Scientist: A tryptophan sits in a loop of our target, a ClbS/DfsB family four-helix bundle protein from Pseudomonadota. The binder is a nanobody modelled against that loop and the nearby helices.

The target sequence: MAIPASKNELIEAINKNYALLAKKLAAVPAQKVFQPIMEGHAKGTTMSVAQLVSYLIGWGELVLSWHKKEAHGNEIVFPEVGFKWNELGKLAQKFYCDYQDINDYKVLLQRLENNKNEIIKLIEGLNDHDLYGTDWCEKYTRGRMIQLNTSSPYKNATGRLATLLKTIGT

The starting nanobody: QLQLVESGGGLVQAGGSLRLSCTASGSAFWMGWFRQGPGKEREFVAYIDVEVGETYYADSVKGRFTISRDNAKNTLYLQMNSLKSEDTAVYYCAAARDFNSFFDVWGKGTRVTVSS

Modelled complex:
């Protein structure tokens, strides 16, 4: 699918990419999910499958947080307070740590699904003009920012997992 | 597999100018320049948001350096003016293949030496 340009296309892209991701996440052997056997999001680092899921939850919750701040009339600092766009390696490390207390993989996966469902609920409350009618973050529309921090990282994670599964002898 | 190849480094006198180039073999969401001086940690210099063209600079180079990109040639540039001896470093081109990823692809670097 091309870059989403409408509410319906955005919802479709998120749900499609999430479904593909969920299939790969379910295929990871249970004994492997907490082992640091993947390249991390910063050069020279590693992560576990659980940390990849934590990273995705982190970005999806950040999307919801931006909208919560906007709804309350609060300033949004992109990407997050204390982080610049050239510090996304540090932000990834923060997200790995934010969910480290969840040591049950099924619970962690449910947390990701809940986040995805909350993002869909957010989009359902918006119209095409809200999503694509004006710039929202710099020159990015709201819809583009949601897609870049949800369906795009779902697709990237699916590719990383495909590589992992091939490496460990699926 | 995105590859980055830097060129344009060399020896230049203080107060002079130099233009670095970085040719990319594929697409990226972010591209930028980092540098590592003698005995120093690698540091951020400048980066550009490829989709929307916004640019960002380290305080130490703002007003002297300009980052730009030629989309047709898939080439990133760093125009360095008013060079100082403190600018002596190996300059690295870097790219992020995803919007929310840190720079994960790096070139081999090109050396810039600023003589007094």
């Amino acid at each position: 699918m091309a870059i989403p340009a409408s509410k319906n296309e955005l919802i479709e892209a998120i749900n499609k990419n999430y479904a593909l991701l969920a299939k790969k996440l379910a295929a990871v052997p249970a004994q492997k999910v907490f082992q640091p056997i993947m390249e991390g999001h910063a050069k020279g680092t590693t992560m576990s499958v659980a940390q990849l899921v934590s990273y995705l939850i982190g970005w999806g919750e950040l999307v919801l947080s931006w909208h919560k701040k906007e709804a309350h009339g609060n300033e949004i600092v992109f990407p997050e307070v204390g982080f610049k766009w050239n510090e996304l390696g540090k932000l990834a490390q923060k997200f790995y740590c934010d969910y480290q207390d969840i040591n049950d993989y099924k619970v962690l996966l449910q947390r990701l699904e809940n986040n995805k469902n909350e993002i869909i609920k957010l989009i359902e409350g918006l119209n095409d003009h809200d999503l694509y009618g004006t710039d929202w973050c710099e020159k990015y529309t709201r819809g583009r920012m949601i897609q870049l921090n949800t369906s795009s990282p779902y697709k990237n994670a699916t590719g990383r997992l495909a590589t992992l599964l091939k490496t460990i002898g699926t | 597999q995105l590859q980055l190849v830097e060129s344009g480094g060399g020896l230049v006198q203080a107060g002079g100018s130099l233009r670095l180039s970085c040719t990319a073999s594929g697409s990226a969401f972010w591209m930028g320049w980092f540098r590592q001086g003698p005995g120093k940690e690698r540091e951020f210099v400048a980066y550009i948001d490829v989709e929307v063209g916004e640019t960002y600079y380290a305080d130490s180079v703002k007003g002297r350096f300009t980052i730009s990109r030629d989309n047709a040639k898939n080439t990133l540039y760093l125009q360095m003016n008013s060079l100082k001896s403190e600018d002596t470093a190996v300059y690295y081109c870097a790219a992020a293949r995803d919007f929310n990823s840190f720079f994960d692809v790096w070139g081999k670097g090109t050396r810039v030496t600023v003589s007094s």

Colleague: Every structure and binding outcome here comes from computation rather than measurement. Numbering runs sequentially along each chain, not by an antibody scheme. Each variant is compared with the parent sequence, meaning the best design so far.

Scientist: Binder Trp30 rests on that target tryptophan, Trp85, while binder Phe99 touches the target's Trp85, Tyr140, Met145, Leu148 and Asn149. Any binding penalty from W30K/F99V?

Colleague: Yes, a large predicted penalty. No reliable bound arrangement emerges. Losing two aromatic rings probably strips away packing around Trp85, though the substitutions' effects can't be separated.

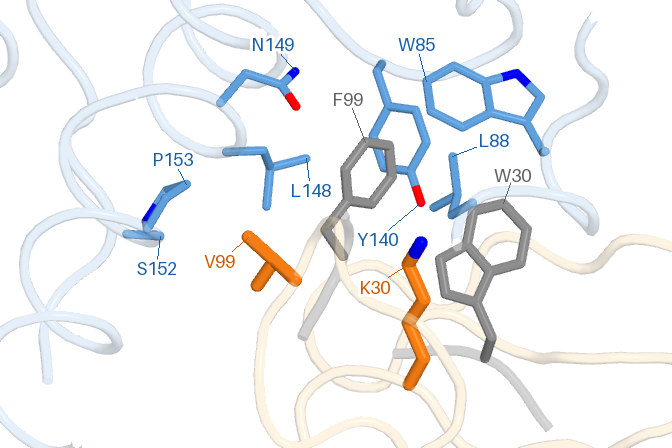
W30K/F99V, with old side chains gray, new ones orange, and target residues including Trp85, Tyr140 and Leu148 blue. In every panel, a dashed line is a polar contact in that particular model; the discussion ignores those that don't recur across predictions.

Scientist: Binder Val52 lies against target Lys139 and Tyr140. Does V52M undermine what the parent sequence already does well?

Colleague: Yes, it badly undermines predicted binding. Methionine touches the same pair, but hydrogen bonds vanish between binder Tyr47 and target Asn86, and between binder Asp98 and target Asn156. The longer side chain may nudge the nanobody out of position.

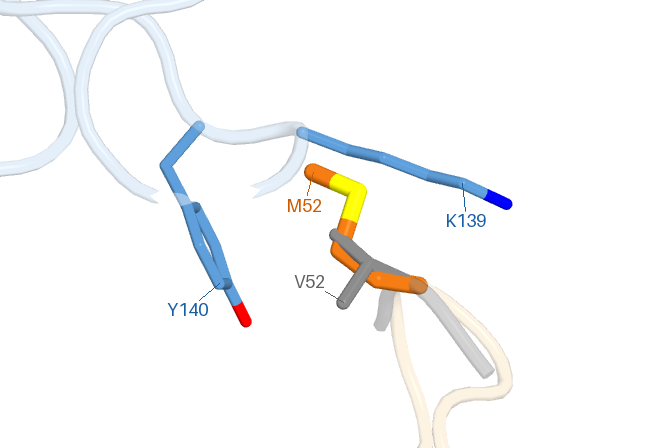
V52M beside target Lys139 and Tyr140.

Scientist: Binder Phe102 contacts target Asn86, Leu88 and Gly89. Is F102D expected to increase affinity?

Colleague: Yes, an increase is expected, so F102D joins the parent sequence. Aspartate keeps the Leu88 and Gly89 contacts, and binder Glu54 now meets target Glu138. A small polar group may fit here more easily than a ring, but the contacts don't clearly explain the gain.

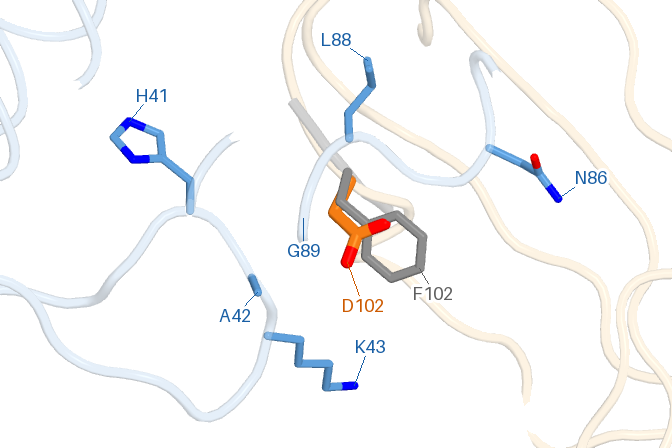
F102D near target Asn86, Leu88 and Gly89.

Scientist: I'm deciding whether to order F29I/D102T. Binder Phe29 leans on target Leu148, and binder Asp102 on target Leu88 and Gly89. Does this variant bind better or worse?

Colleague: Far worse; predicted binding drops sharply. Isoleucine makes no lasting target contact, and threonine only grazes its surroundings. Either loss could be responsible.

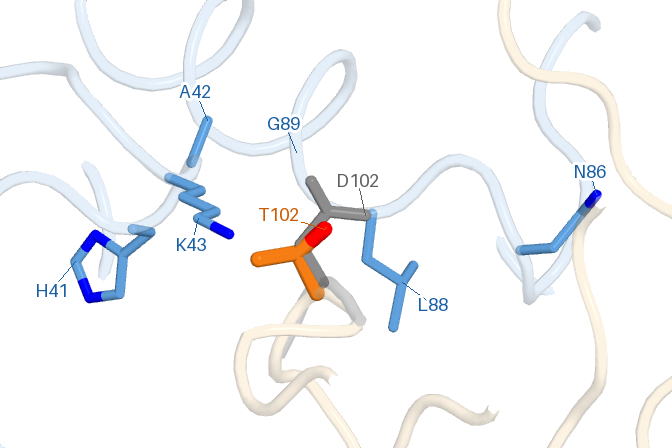
D102T among target His41, Ala42, Lys43, Leu88 and Gly89.

Scientist: Binder Phe99 has its largely hydrophobic set of partners, whereas binder Ser101 only brushes target Leu88. Any penalty from F99G/S101T?

Colleague: Yes, a heavy one is predicted, and the nanobody can't be placed with confidence. Glycine probably leaves a cavity where the ring sits, although the threonine could contribute too.

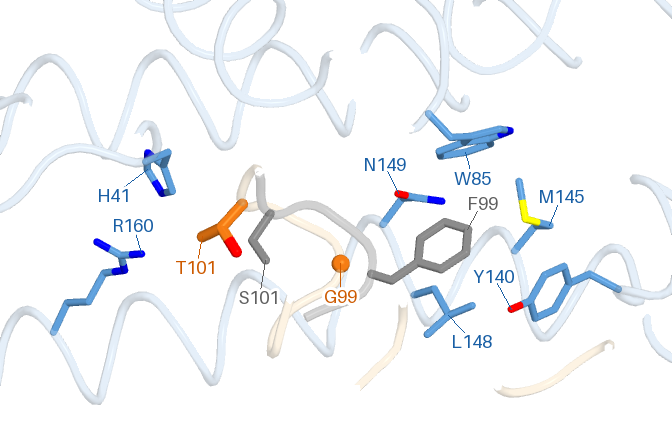
F99G/S101T laid onto the parent's pose, near target His41, Trp85, Tyr140 and Leu148.

Scientist: Binder Glu54 touches the like-charged target Glu138. Binder Asn100 hydrogen-bonds to target Tyr55 and Asn149 and rests on target Trp59. Does E54T/N100P undermine the parent sequence?

Colleague: Yes, severely, in the prediction. Threonine just skims target Lys139. Proline keeps the backbone bond to Tyr55 but loses the Asn149 bond, and binder Phe99 sheds three partners. Disturbing this binder loop may outweigh any relief of charge repulsion.

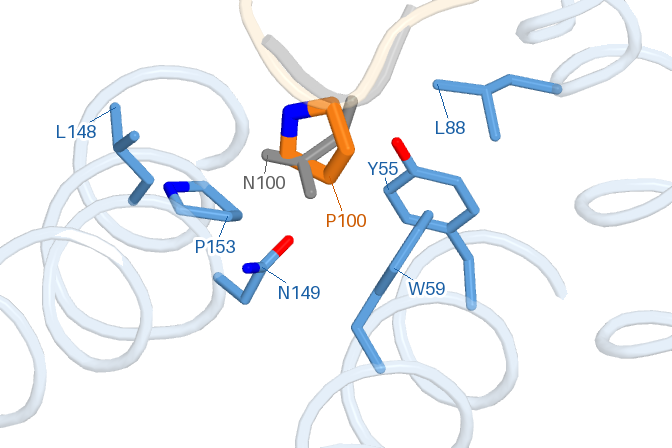
N100P with target Tyr55, Trp59, Asn149 and Pro153.

Scientist: Binder Gly53 has no consistent target contact, and its neighbour Glu54 still faces target Glu138. Is G53S/E54R expected to raise affinity?

Colleague: Yes, a rise is expected, and both substitutions carry forward. Arginine forms a salt bridge with Glu138, and binder Tyr56 settles against target Trp85. Turning repulsion into attraction is the likely reason. Serine finds no stable partner, but an effect on loop shape can't be excluded.

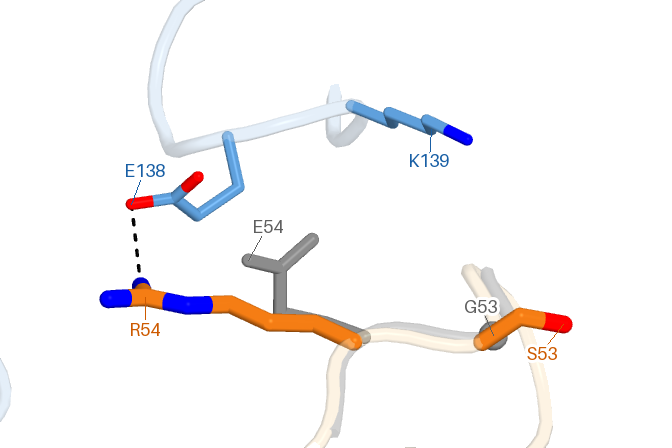
G53S/E54R beside target Glu138 and Lys139.

Scientist: Binder Asn100 now hydrogen-bonds to the target's Tyr55, Asn149 and Leu148 backbone, while touching its Trp59 and Pro153. If I order N100L, should I expect better or worse binding?

Colleague: Worse; modelled binding drops. Leucine contacts Trp59, Asn149 and Pro153 but makes none of those hydrogen bonds. It is close to asparagine in size, which suggests that filling the space isn't enough.

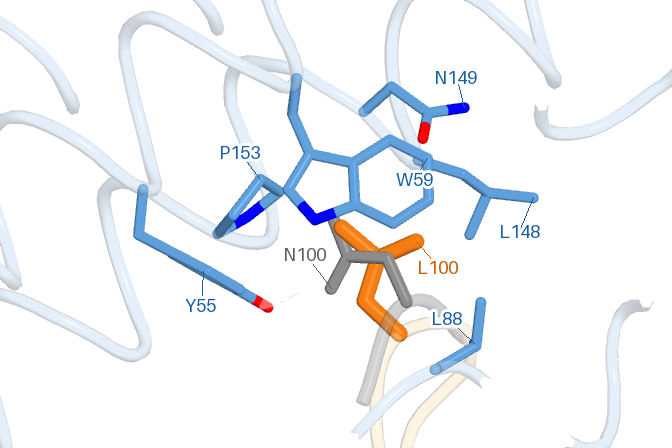
N100L amid target Tyr55, Trp59, Asn149 and Pro153.

Scientist: Binder Phe99 still touches target Trp85, Tyr140, Met145, Leu148 and Asn149. Any binding penalty from F99M?

Colleague: None is predicted, and no bonus either, so phenylalanine stays. Methionine keeps all those partners except Asn149. Binder Asn100 loses its bond to Asn149, while binder Asp102 gains one to the backbone of target Gly89. A large, flexible hydrophobic side chain can apparently stand in for the ring.

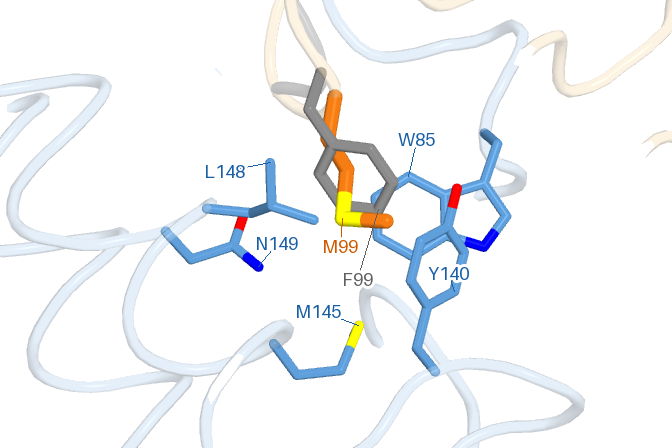
F99M surrounded by target Trp85, Tyr140, Met145, Leu148 and Asn149.

Scientist: Binder Asn100 bonds to the target through both its side chain and its backbone. Does N100P alone undermine the parent sequence?

Colleague: Yes, computed binding falls a long way. Proline retains the backbone bond to target Tyr55 and contact with target Trp59 and Pro153, but has no side-chain amide to offer. Binder Tyr47 also loses its bonds to the backbone of target Trp85 and Asn86, so proline's rigidity may shift the wider interface.

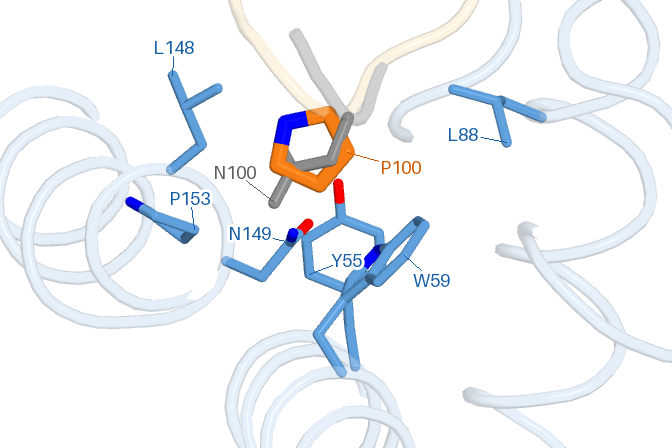
N100P near target Tyr55, Trp59, Leu148 and Asn149.

Scientist: Binder Trp30 lies against target Trp85. Is W30V expected to increase affinity?

Colleague: No; a decrease is expected. Valine doesn't hold contact with the target, binder Tyr47 loses those same bonds, and binder Phe103 leaves target Asn86. The broad tryptophan ring probably helps seat this whole target loop.

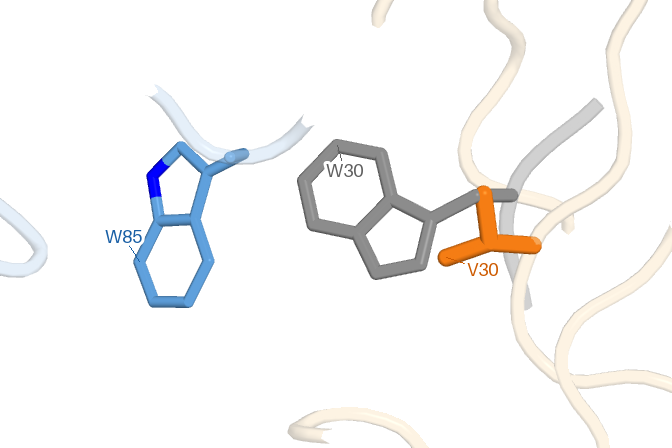
W30V beside target Trp85.

Scientist: I'm weighing an order for N100W, which replaces the binder's hydrogen-bonding asparagine beside target Tyr55, Trp59 and Asn149. Better or worse?

Colleague: Much worse, by prediction. Tryptophan reaches target Ser152 and Asn156 and keeps bonds to target Tyr55 and Leu148. However, the Asn149 bond goes, as does binder Asp98's bond to Asn156. The added bulk may displace its neighbours.

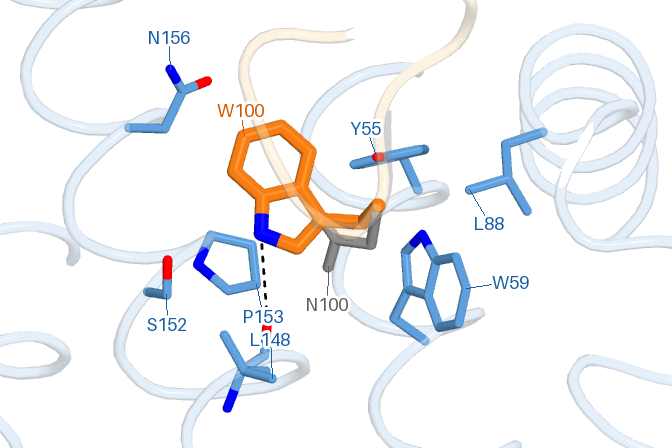
N100W among target Tyr55, Trp59, Ser152, Pro153 and Asn156.

Scientist: Binder Glu51 touches target Tyr140 and forms a salt bridge with target Arg144, and binder Asn100 has its hydrogen-bond network. Any penalty from E51V/N100L?

Colleague: Yes, a large modelled penalty. Valine loses the salt bridge and hardly reaches Tyr140, while leucine again packs without hydrogen bonds. The drop exceeds that of N100L alone, suggesting that Glu51 contributes as well.

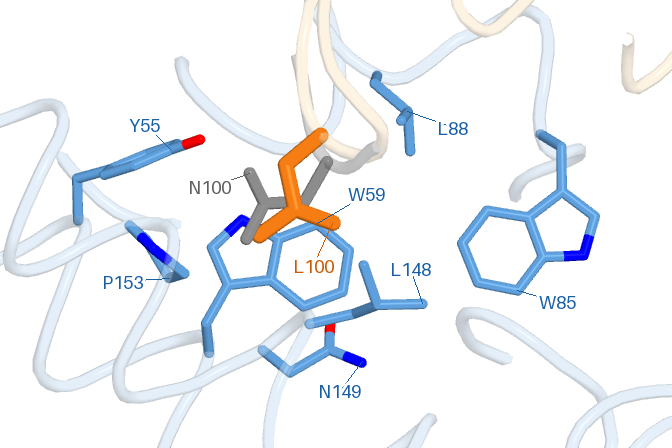
N100L with target Tyr55, Trp59, Trp85 and Asn149.

Scientist: Binder Asp98 hydrogen-bonds to target Asn156. Does D98E undermine what the parent sequence does well?

Colleague: No, it builds on it, with better predicted binding, and D98E is kept. Glutamate lies along Asn156 and forms a salt bridge with target Arg160, probably thanks to its extra methylene. Binder Ser101 and Asp102 also gain contacts with target His41, although binder Phe99 leaves target Met145.

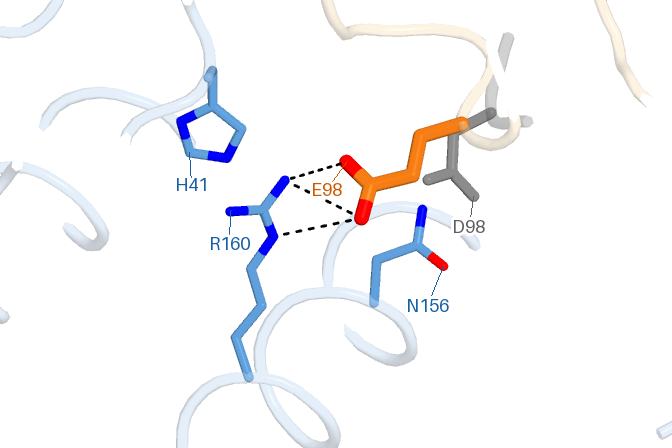
D98E with target His41, Asn156 and Arg160.

Scientist: With binder Glu98 in place, Asn100 still bonds to target Tyr55, Leu148 and Asn149. Is N100P expected to increase affinity in this setting?

Colleague: No; a large decrease is expected. Proline keeps the Tyr55 bond but loses the other two, and binder Tyr47 again loses its bonds to the target's Trp85 loop. The added salt bridge apparently can't compensate.

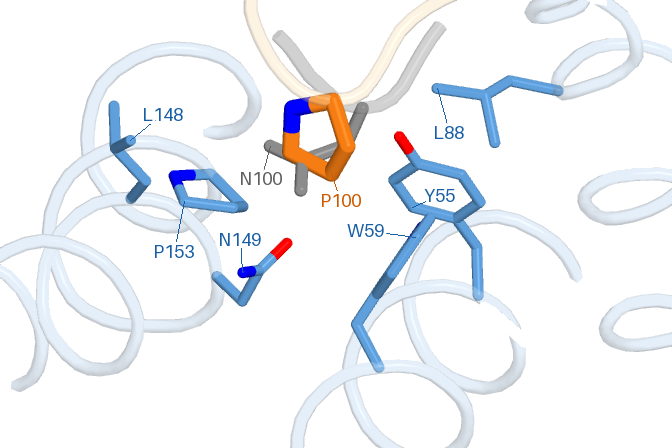
N100P beside target Tyr55, Leu148, Asn149 and Pro153.

Scientist: Which design comes out best overall?

Colleague: The one carrying G53S/E54R/D98E/F102D. It is predicted to bind far better than the starting nanobody, with a confidently modelled interface.

Its sequence: QLQLVESGGGLVQAGGSLRLSCTASGSAFWMGWFRQGPGKEREFVAYIDVEVSRTYYADSVKGRFTISRDNAKNTLYLQMNSLKSEDTAVYYCAAAREFNSDFDVWGKGTRVTVSS

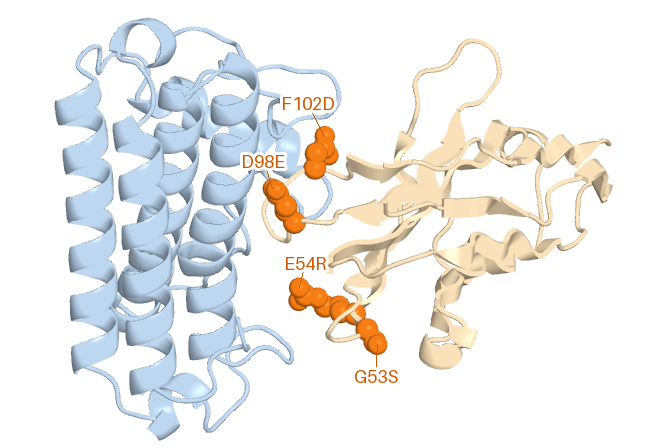
The whole final complex, with the target pale blue, the binder pale orange and the G53S/E54R/D98E/F102D side chains as orange spheres.

Scientist: So what does this target want from a binder?

Colleague: The predictions favor a hydrophobic centre, with binder Trp30 on target Trp85 and phenylalanine or methionine at binder position 99. They favor asparagine at 100, whose compact amide suits the target's polar groups there, and binder Tyr47 bonded to the Trp85 loop's backbone.

Around that centre they favor complementary charges: binder Glu51, Arg54 and Glu98 facing target Arg144, Glu138 and Arg160, respectively. Aspartate is preferred to phenylalanine at binder position 102, where it ends up bonding to the backbone of target His41 and Lys43.

In the binder, they argue against valine at 30, methionine at 52, and leucine, proline or tryptophan at 100. Small residues at 99 and the loss of Phe29 or Glu51 also look unfavorable, though that evidence comes only from paired substitutions.